# Sequence variants of a minibinder against archaeal cytidylate kinase

Target, cytidylate kinase from Archaea: MLGKAIAISGPPGAGTTTIARALAERLGLKYANAGTIFRDLAKEYGMSLLEFQDYAMKHPEIDKEIDRRSVELLKIGGYVVEGRLAAHMAVIAGLKNVLKVYLKASEDVRAERIAKRENISVEEALRHIKERASKERERYLKIYGIDVDNLMIYDLVIDTTYLTPDVILDVIITFWKGWQCDEKQDKQD

Starting design, an 89-residue minibinder: GKYDITIVIPLAPLEKGKDNYAIIIKLKRASEEIRERAVKELEEGIGFLKPAEKKDEKSAKKRAKKIEKILSEFVKPENLEVKILKIKV

Backbone model:
């Protein structure tokens, strides 16, 4: 139990943030994402959030530091880390204590959720999803050598299209309680 | 390397007060190629996005058998497990 962590990812509109926060609360774990780490870094640098935003624009290494911090939190355990690269980074770092969860939902459901949230048409939301997905995939591949659409690295992939948050949480928690971190990676090949 | 992956797919929209079903697919000791192909086949071939016409256990078993048939073309039986999960809402 001590030293296990969860990396959770999903495309926009899949409900990932809602699930990640609720999951941390129900398991008594801490929650982190790029934003929470960014705020922690601002404090460490002795800057207000606005000052640090300006600083980070001039210092692209801050983005890499956020990624490193995400991996360190996963390595320490006791965290739910939400992030598009969180699971991939855990695999690259060789971490064996990280349950890797991916939440997916149909494009049409995600578009409807985003359209409502951002007060735009479903058609516009769908277009933004497709454009963003292509640009993000290309960017992550160029910068990190990571194909974010490669779901093979995850322990648990859940189609959330028809599921409520409570059901999703129950599935993840049930899987978490029975999960044997070291044995998954060491099965004979 | 070779890894296990578990995929959970609901059969249809959940109905409060009724039995609901999801299909659980476990691939054991799957290579990167096999895991990638399995995810692709599930997205394209049976539709993560398409609900079943009926929500009953018979329909869940039918979909589970279809999934097993598709994946068995490239996954050995000892490395493939397809089960039905009953969900209460």
């Amino acid at each position: 139990m001590l030293g296990k962590a969860i990396a959770i990812s999903g495309p926009p509109g899949a409900g990932t943030t809602t699930i990640a926060r609720a999951l941390a609360e129900r398991l008594g774990l801490k929650y982190a994402n790029a934003g929470t780490i960014f705020r922690d870094l601002a404090k460490e640098y002795g800057m207000s959030l606005l000052e640090f935003q300006d600083y980070a624009m001039k210092h692209p290494e801050i983005d890499k530091e956020i990624d490193r911090r995400s991996v360190e939190l996963l390595k320490i355990g006791g965290y739910v880390v939400e992030g598009r690269l969180a699971a991939h980074m855990a695999v690259i770092a060789g971490l064996k204590n990280v349950l890797k969860v991916y939440l997916k939902a149909s494009e049409d459901v995600r578009a409807e959720r985003i359209a409502k949230r951002e007060n735009i048409s479903v058609e516009e939301a769908l277009r933004h999803i497709k454009e963003r997905a292509s640009k993000e995939r290309e960017r992550y591949l160029k910068i990190y050598g990571i194909d974010v659409d490669n779901l093979m690295i995850y322990d648990l992939v859940i189609d959330t299209t028809y599921l409520t948050p409570d059901v999703i949480l129950d599935v993840i928690i049930t899987f978490w309680k029975g999960w044997q971190c070291d044995e998954k990676q060491d099965k004979q090949d | 390397g070779k890894y296990d992956i578990t995929i959970v797919i609901p059969l249809a929209p959940l109905e409060k007060g009724k039995d609901n079903y999801a299909i659980i697919i476990k691939l054991k000791r799957a290579s990167e190629e096999i895991r990638e192909r399995a995810v692709k086949e599930l997205e394209e071939g049976i539709g993560f996005l398409k609900p079943a016409e009926k929500k009953d256990e018979k329909s869940a078993k039918k979909r589970a058998k279809k999934i097993e048939k598709i994946l068995s073309e490239f996954v050995k039986p000892e490395n493939l497990e397809v089960k039905i999960l009953k969900i209460k809402v």

The site on the target lay around the strand running from Leu156 to Asp159, together with Lys104 on another strand. It was bordered by loops carrying Asn150, Leu151, Met152, Tyr162 and Leu163, and by the helical residues Val167, Val171 and Phe175. All structures and binding effects described here were computed, and only experiments could confirm them.

Each mutant carried one replacement in the binder and was compared with the template, meaning the best design up to that point. The first template was the starting design, which could not be placed reliably on the target.

## 1. I87F

Ile87, in the binder's third strand, became phenylalanine; its original contacts were unknown. The mutant came out behind in the prediction. Its placement was also uncertain, so no contact could explain the cost of the aromatic ring.

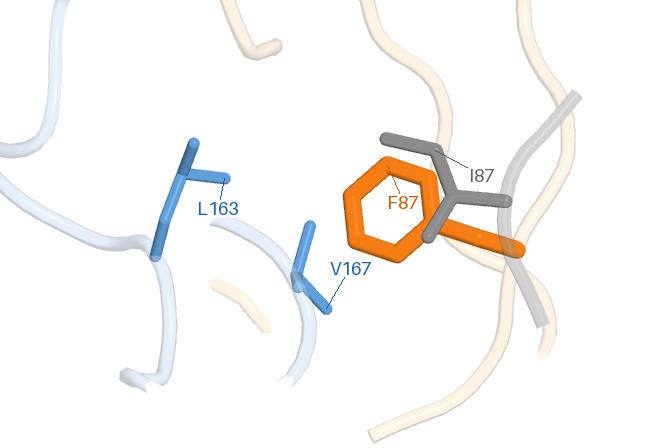
I87F near target Leu163 and Val167, with the old side chain in gray, the new one in orange and target residues in blue. In every panel, a dashed line is a polar contact in that particular model; the discussion ignores those that don't recur across predictions.

## 2. I87V

The same Ile87, with no established partners, was shortened to valine. This replacement was expected to hurt, and the binding mode remained unresolved. Since a larger and a smaller hydrophobic residue both lost ground, isoleucine may have offered a suitable size, either for the fold or for the interface.

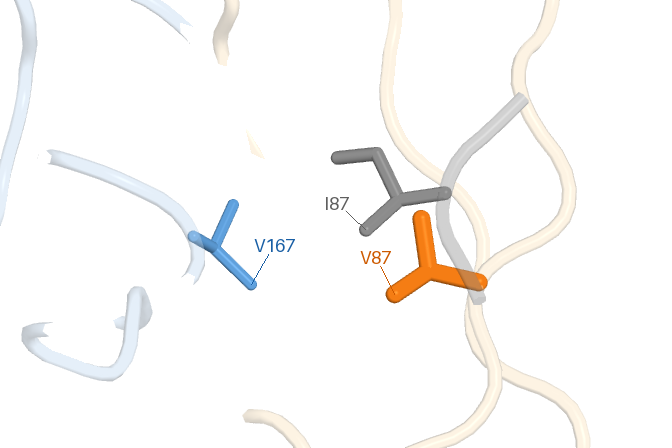
I87V shown with target Val167.

## 3. P10W

Tryptophan replaced Pro10 in the binder's first strand, where no contacts could yet be assigned. The mutant was predicted to bind worse. No dependable complex emerged, although exchanging a compact, rigid residue for the bulkiest one could have caused crowding or loosened the backbone.

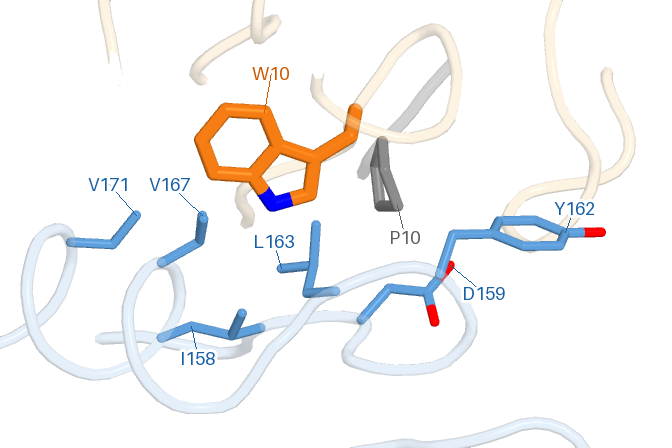
P10W with target Ile158, Asp159, Tyr162, Leu163, Val167 and Val171.

## 4. P10L

Binder Pro10, its partners still undefined, was changed to leucine. The replacement was expected to reduce affinity, and the starting design stayed as the template. The mutant's position on the target was again unclear. As with tryptophan, extra hydrophobic bulk seemed a poor trade for proline.

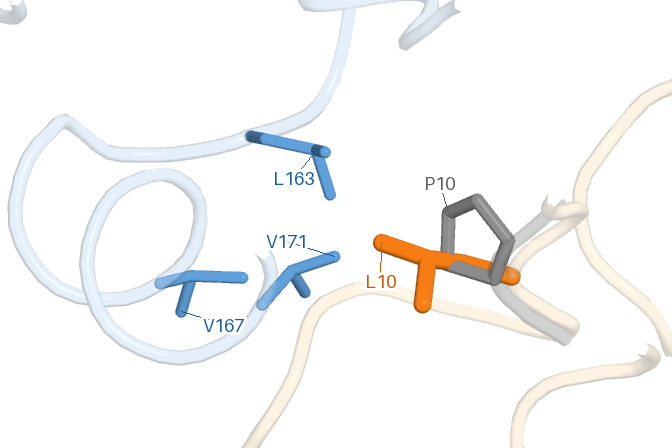
P10L near target Leu163, Val167 and Val171, with the old binder laid onto the new pose.

## 5. I5M

Ile5, early in the binder's first strand and without assignable contacts, became methionine. The mutant came out far ahead in the prediction and became the template.

The binder now had a well-defined position, with Met5 lightly touching target Leu151, Tyr154, Asp155 and Val157. Such faint contacts hardly explained so large a gain. Possibly the flexible, unbranched methionine fitted where the β-branched isoleucine could not, letting the binder's strand pair with the target's.

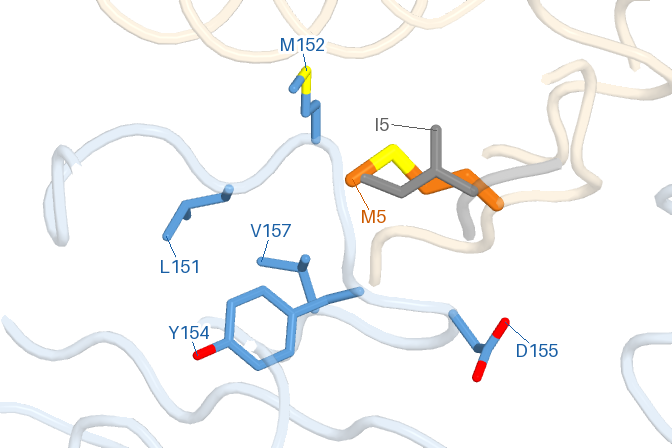
I5M among target Leu151, Met152, Tyr154, Asp155 and Val157.

## 6. E36I

Glu36, in the binder's first helix, rested against target Asn150 and hydrogen-bonded to it. With isoleucine there, predicted binding was about the same, and the template was kept.

Ile36 lay against target Asn150 and Met152 without the hydrogen bond. Among other shifts, binder Phe48 reached target Val157, and binder Leu49 exchanged its packing against target Asp159 for a backbone hydrogen bond. The new contacts may have roughly offset the lost ones.

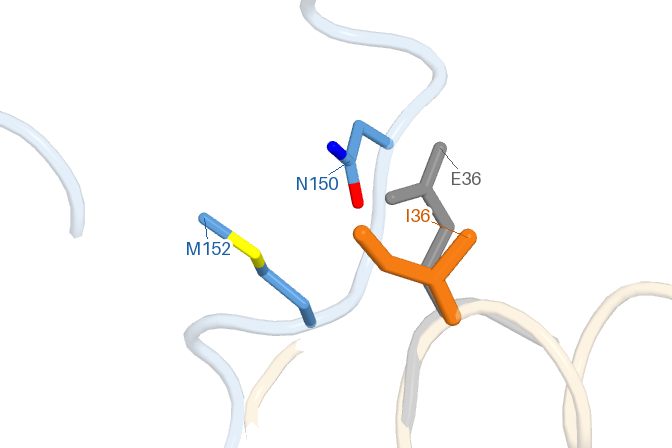
E36I beside target Asn150 and Met152.

## 7. V8H

Histidine replaced first-strand Val8, which formed backbone-to-backbone hydrogen bonds with target Val157 and Asp159 and sat against Ile158. This mutant was predicted to bind far worse and could no longer be positioned reliably. Valine favors strands and suited its hydrophobic neighbor, so a larger, polar ring probably disrupted the pairing between the two proteins.

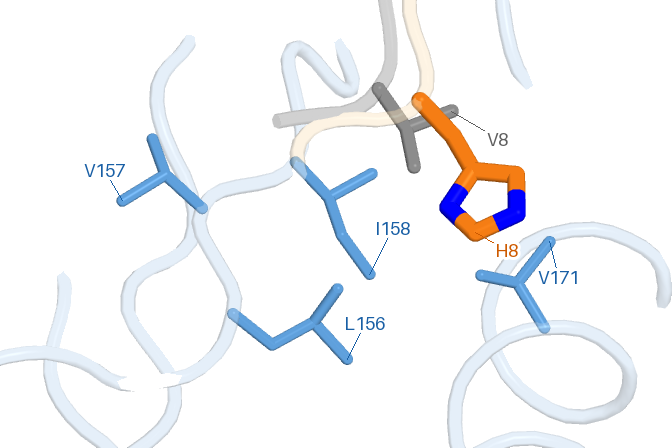
V8H laid onto the template's pose, with target Leu156, Val157, Ile158 and Val171.

## 8. I9K

Ile9, a first-strand residue that only grazed target Asp159, was changed to lysine. The replacement was expected to hurt.

Lys9 formed a salt bridge with Asp159, and binder Met5 and Phe48 gained contacts. However, binder Glu36 let go of target Asn150, and binder Tyr3 left target Asp182. An exposed salt bridge often yields little because water competes for both charges, and this one apparently did not repay the losses.

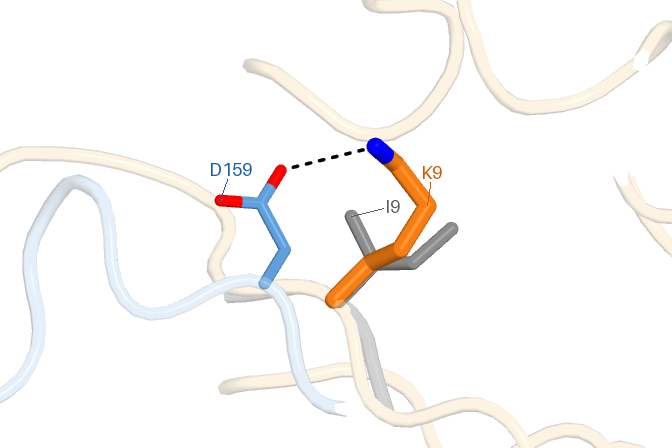
I9K next to target Asp159.

## 9. M5S

Serine took the place of binder Met5, which had brushed target Leu151, Tyr154, Asp155 and Val157. The prediction put this mutant far behind, with no trustworthy placement. Together with the isoleucine result, this suggested that the position needed a long, adaptable nonpolar side chain, and that removing the branch was not enough.

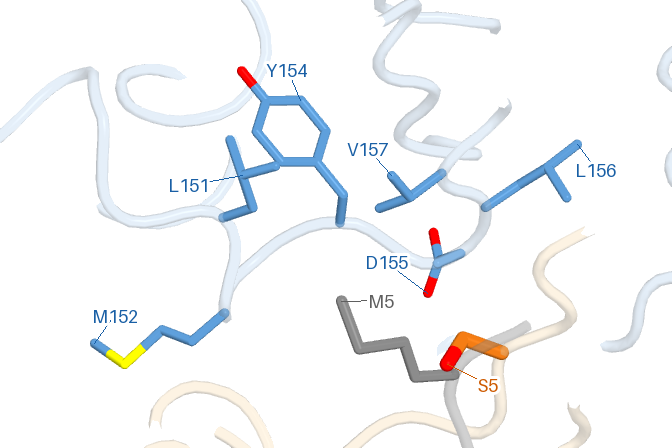
M5S laid onto the template's pose, with target Leu151, Met152 and Tyr154 through Val157.

## 10. R35I

Arg35, in the binder's first helix, lay against target Met152 and hydrogen-bonded to its backbone. Replacing it with isoleucine was expected to reduce affinity sharply.

Ile35 still touched Met152, as binder Tyr3 and Met5 now did, but the hydrogen bond was gone. Binder Tyr3, Asp4 and Val39 also parted from target Asp182, Gln185 and Leu151, respectively. Arginine's reach and hydrogen-bonding tip probably anchored the helix to this target loop.

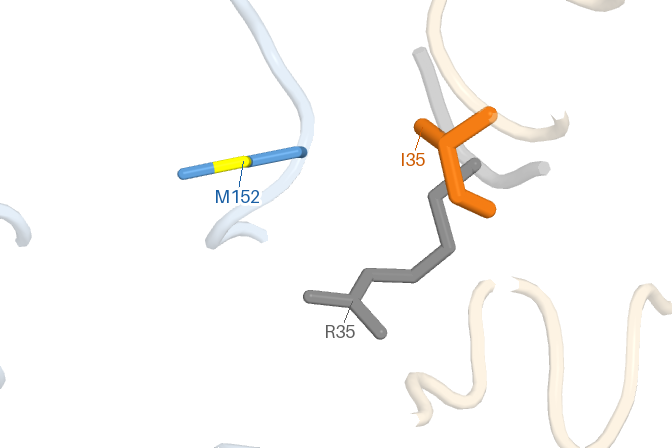
R35I alongside target Met152.

## 11. K2L

Leucine replaced Lys2, a binder loop residue in marginal contact with target Gln185, Asp186 and Asp189. The mutant came out behind in the prediction.

Leu2 skimmed the same residues plus Gln188, while binder Leu14 gained contact with target Tyr162. The target's tail was rich in aspartate, so losing the positive charge may have removed a loose electrostatic attraction.

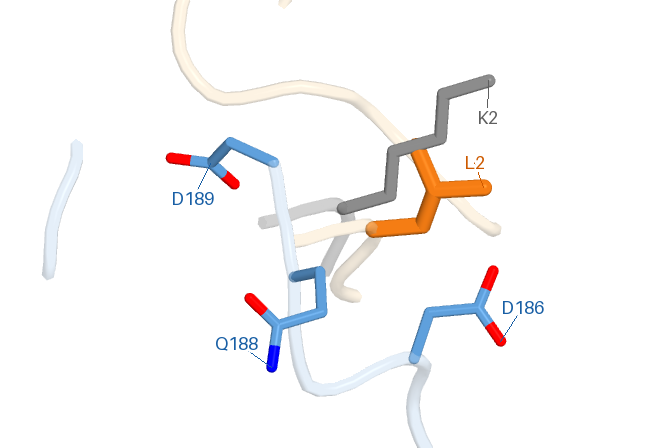
K2L with target Asp186, Gln188 and Asp189.

## 12. P10S

Binder Pro10, which in this template nestled against target Asp159, Tyr162 and Leu163, became serine. The two designs came out about level in the prediction, and the replacement was not carried forward.

Ser10 hydrogen-bonded to Asp159 and to the backbone of Tyr162, while staying against Tyr162 and Leu163. Binder Tyr3 moved from target Asp182 to bond with the backbone of Met152 and Ile153, and binder Leu14 lost target Leu163. Serine was probably small enough to fit, with its polar bonds compensating for proline's rigidity.

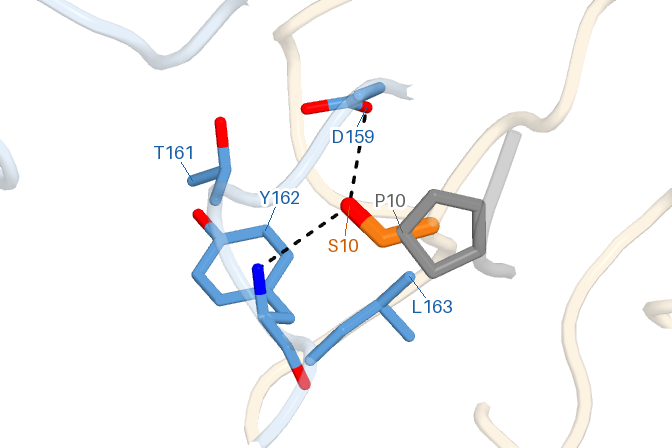
P10S among target Asp159, Thr161, Tyr162 and Leu163.

## 13. E43S

Glu43, in the binder's first helix, formed a salt bridge with target Lys104 and was changed to serine. The mutant was predicted to bind worse.

Ser43 scarcely reached Lys104. Binder Phe48 gained contact with target Val157, and the backbone of binder Leu49 bonded to target Asp159, but these apparently could not make up for the missing charge pair.

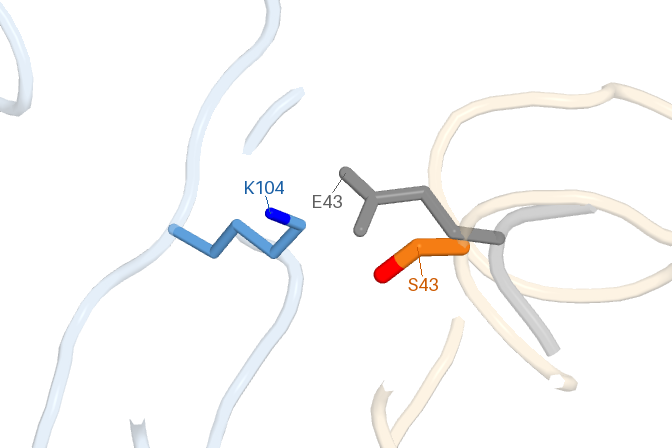
E43S shown with target Lys104.

## 14. I7P

Proline replaced Ile7, a first-strand residue with only a glancing contact to target Val157. The replacement was expected to hurt badly, and it left the binding mode unresolved. Proline lacks a backbone NH and fits poorly within a β-strand, so it may have distorted the segment that paired with the target, besides removing isoleucine's bulk.

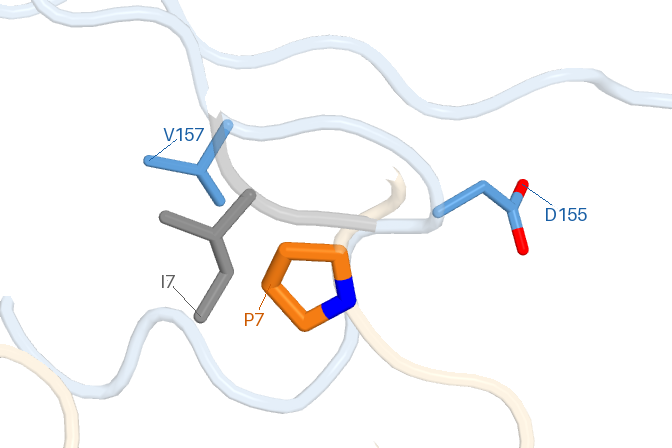
I7P near target Asp155 and Val157.

## 15. L49G

Leu49, in a binder loop, leaned on target Ser106 and Asp159 and was changed to glycine. This replacement was expected to enhance affinity, and the mutant became the template, retaining Met5.

The backbone of Gly49 hydrogen-bonded to target Asp159 and Tyr162. Leucine had been a bulky nonpolar group on a polar patch. Removing it, and adding glycine's flexibility, probably let the loop bring its backbone closer.

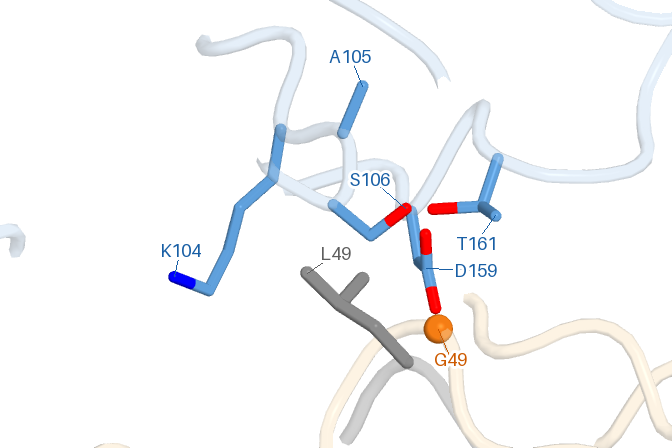
L49G with target Lys104, Ala105, Ser106, Asp159 and Thr161.

## 16. I7S

Binder Ile7, still only lightly touching target Val157, became serine. The mutant fell far behind the new template in the prediction.

Ser7 kept that faint contact, but binder Glu36 lost target Asn150, and binder Gly49 lost its bond to target Tyr162. These distant effects, along with the proline result, suggested that isoleucine supported the binder's own strand and fold, holding other interface residues in place.

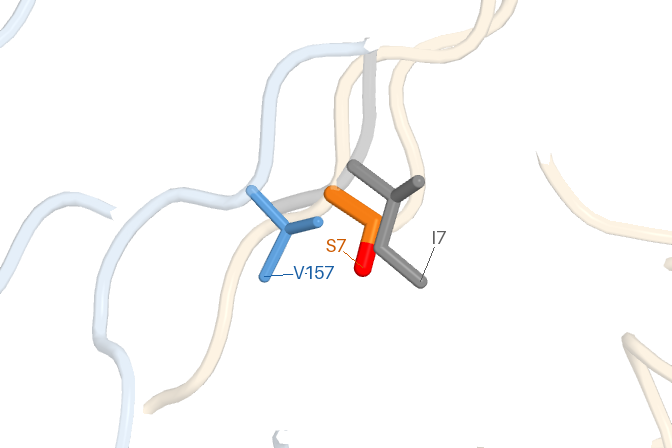
I7S beside target Val157.

## 17. P10R

Arginine replaced binder Pro10, which sat against target Asp159, Tyr162 and Leu163. The mutant was predicted to bind far worse. Despite the opposite charge on nearby Asp159, no reliable complex was obtained. Size seemed the likeliest cause: tryptophan and leucine had also lost ground, albeit in the starting design, whereas serine was tolerated.

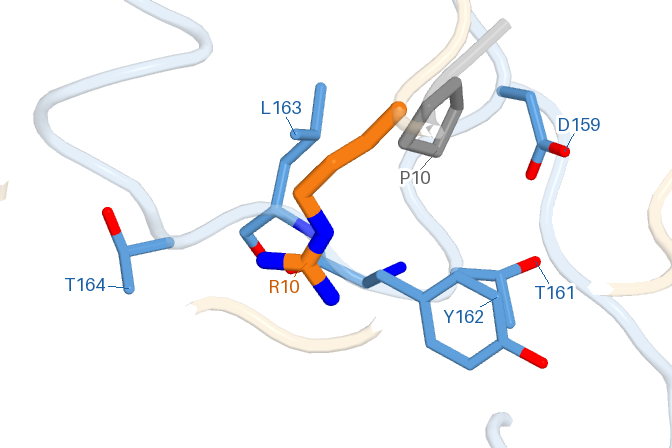
P10R laid onto the template's pose, with target Asp159 and Thr161 through Thr164.

## The best design and what the target favors

The best design, I5M+L49G, had this sequence: GKYDMTIVIPLAPLEKGKDNYAIIIKLKRASEEIRERAVKELEEGIGFGKPAEKKDEKSAKKRAKKIEKILSEFVKPENLEVKILKIKV

It came out far ahead of the starting design in the prediction, and its interface was modelled with confidence.

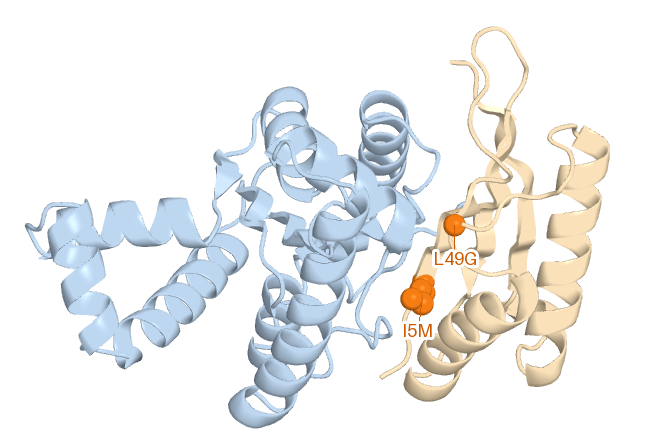
The whole final complex, with the target in pale blue, the binder in pale orange and the side chains that differ from the start as orange spheres.

The predictions favored a binder that paired its first strand with the target's strand. Binder Thr6 and Val8 made backbone hydrogen bonds along target Asp155, Val157 and Asp159, with Thr6 against target Leu156 and Phe175, and Val8 against Ile158. Along this binder strand, the preferred residues were flexible methionine at position 5, hydrophobic strand formers at 7, 8 and 9, and compact proline or serine at 10.

On the binder's helix, the predictions favored long, charged side chains: Arg35 for the backbone of target Met152, and Glu43 for target Lys104. Position 36 accepted glutamate or isoleucine. Glycine suited loop position 49, where the backbone bonded to target Asp159 and Tyr162, and binder Pro13, Leu14 and Pro51 also gathered around that tyrosine. Near the binder's ends, lysine was preferred at position 2, by the target's acidic tail, and isoleucine at 87, against target Val167.

The predictions argued against bulky residues at binder position 10, polar residues at 5, 7, 8 or 9, proline at 7, and removal of the charged side chains at 2, 35 or 43. Light contact with the target did not make a position safe to change, since positions 5 and 7 were among the most sensitive.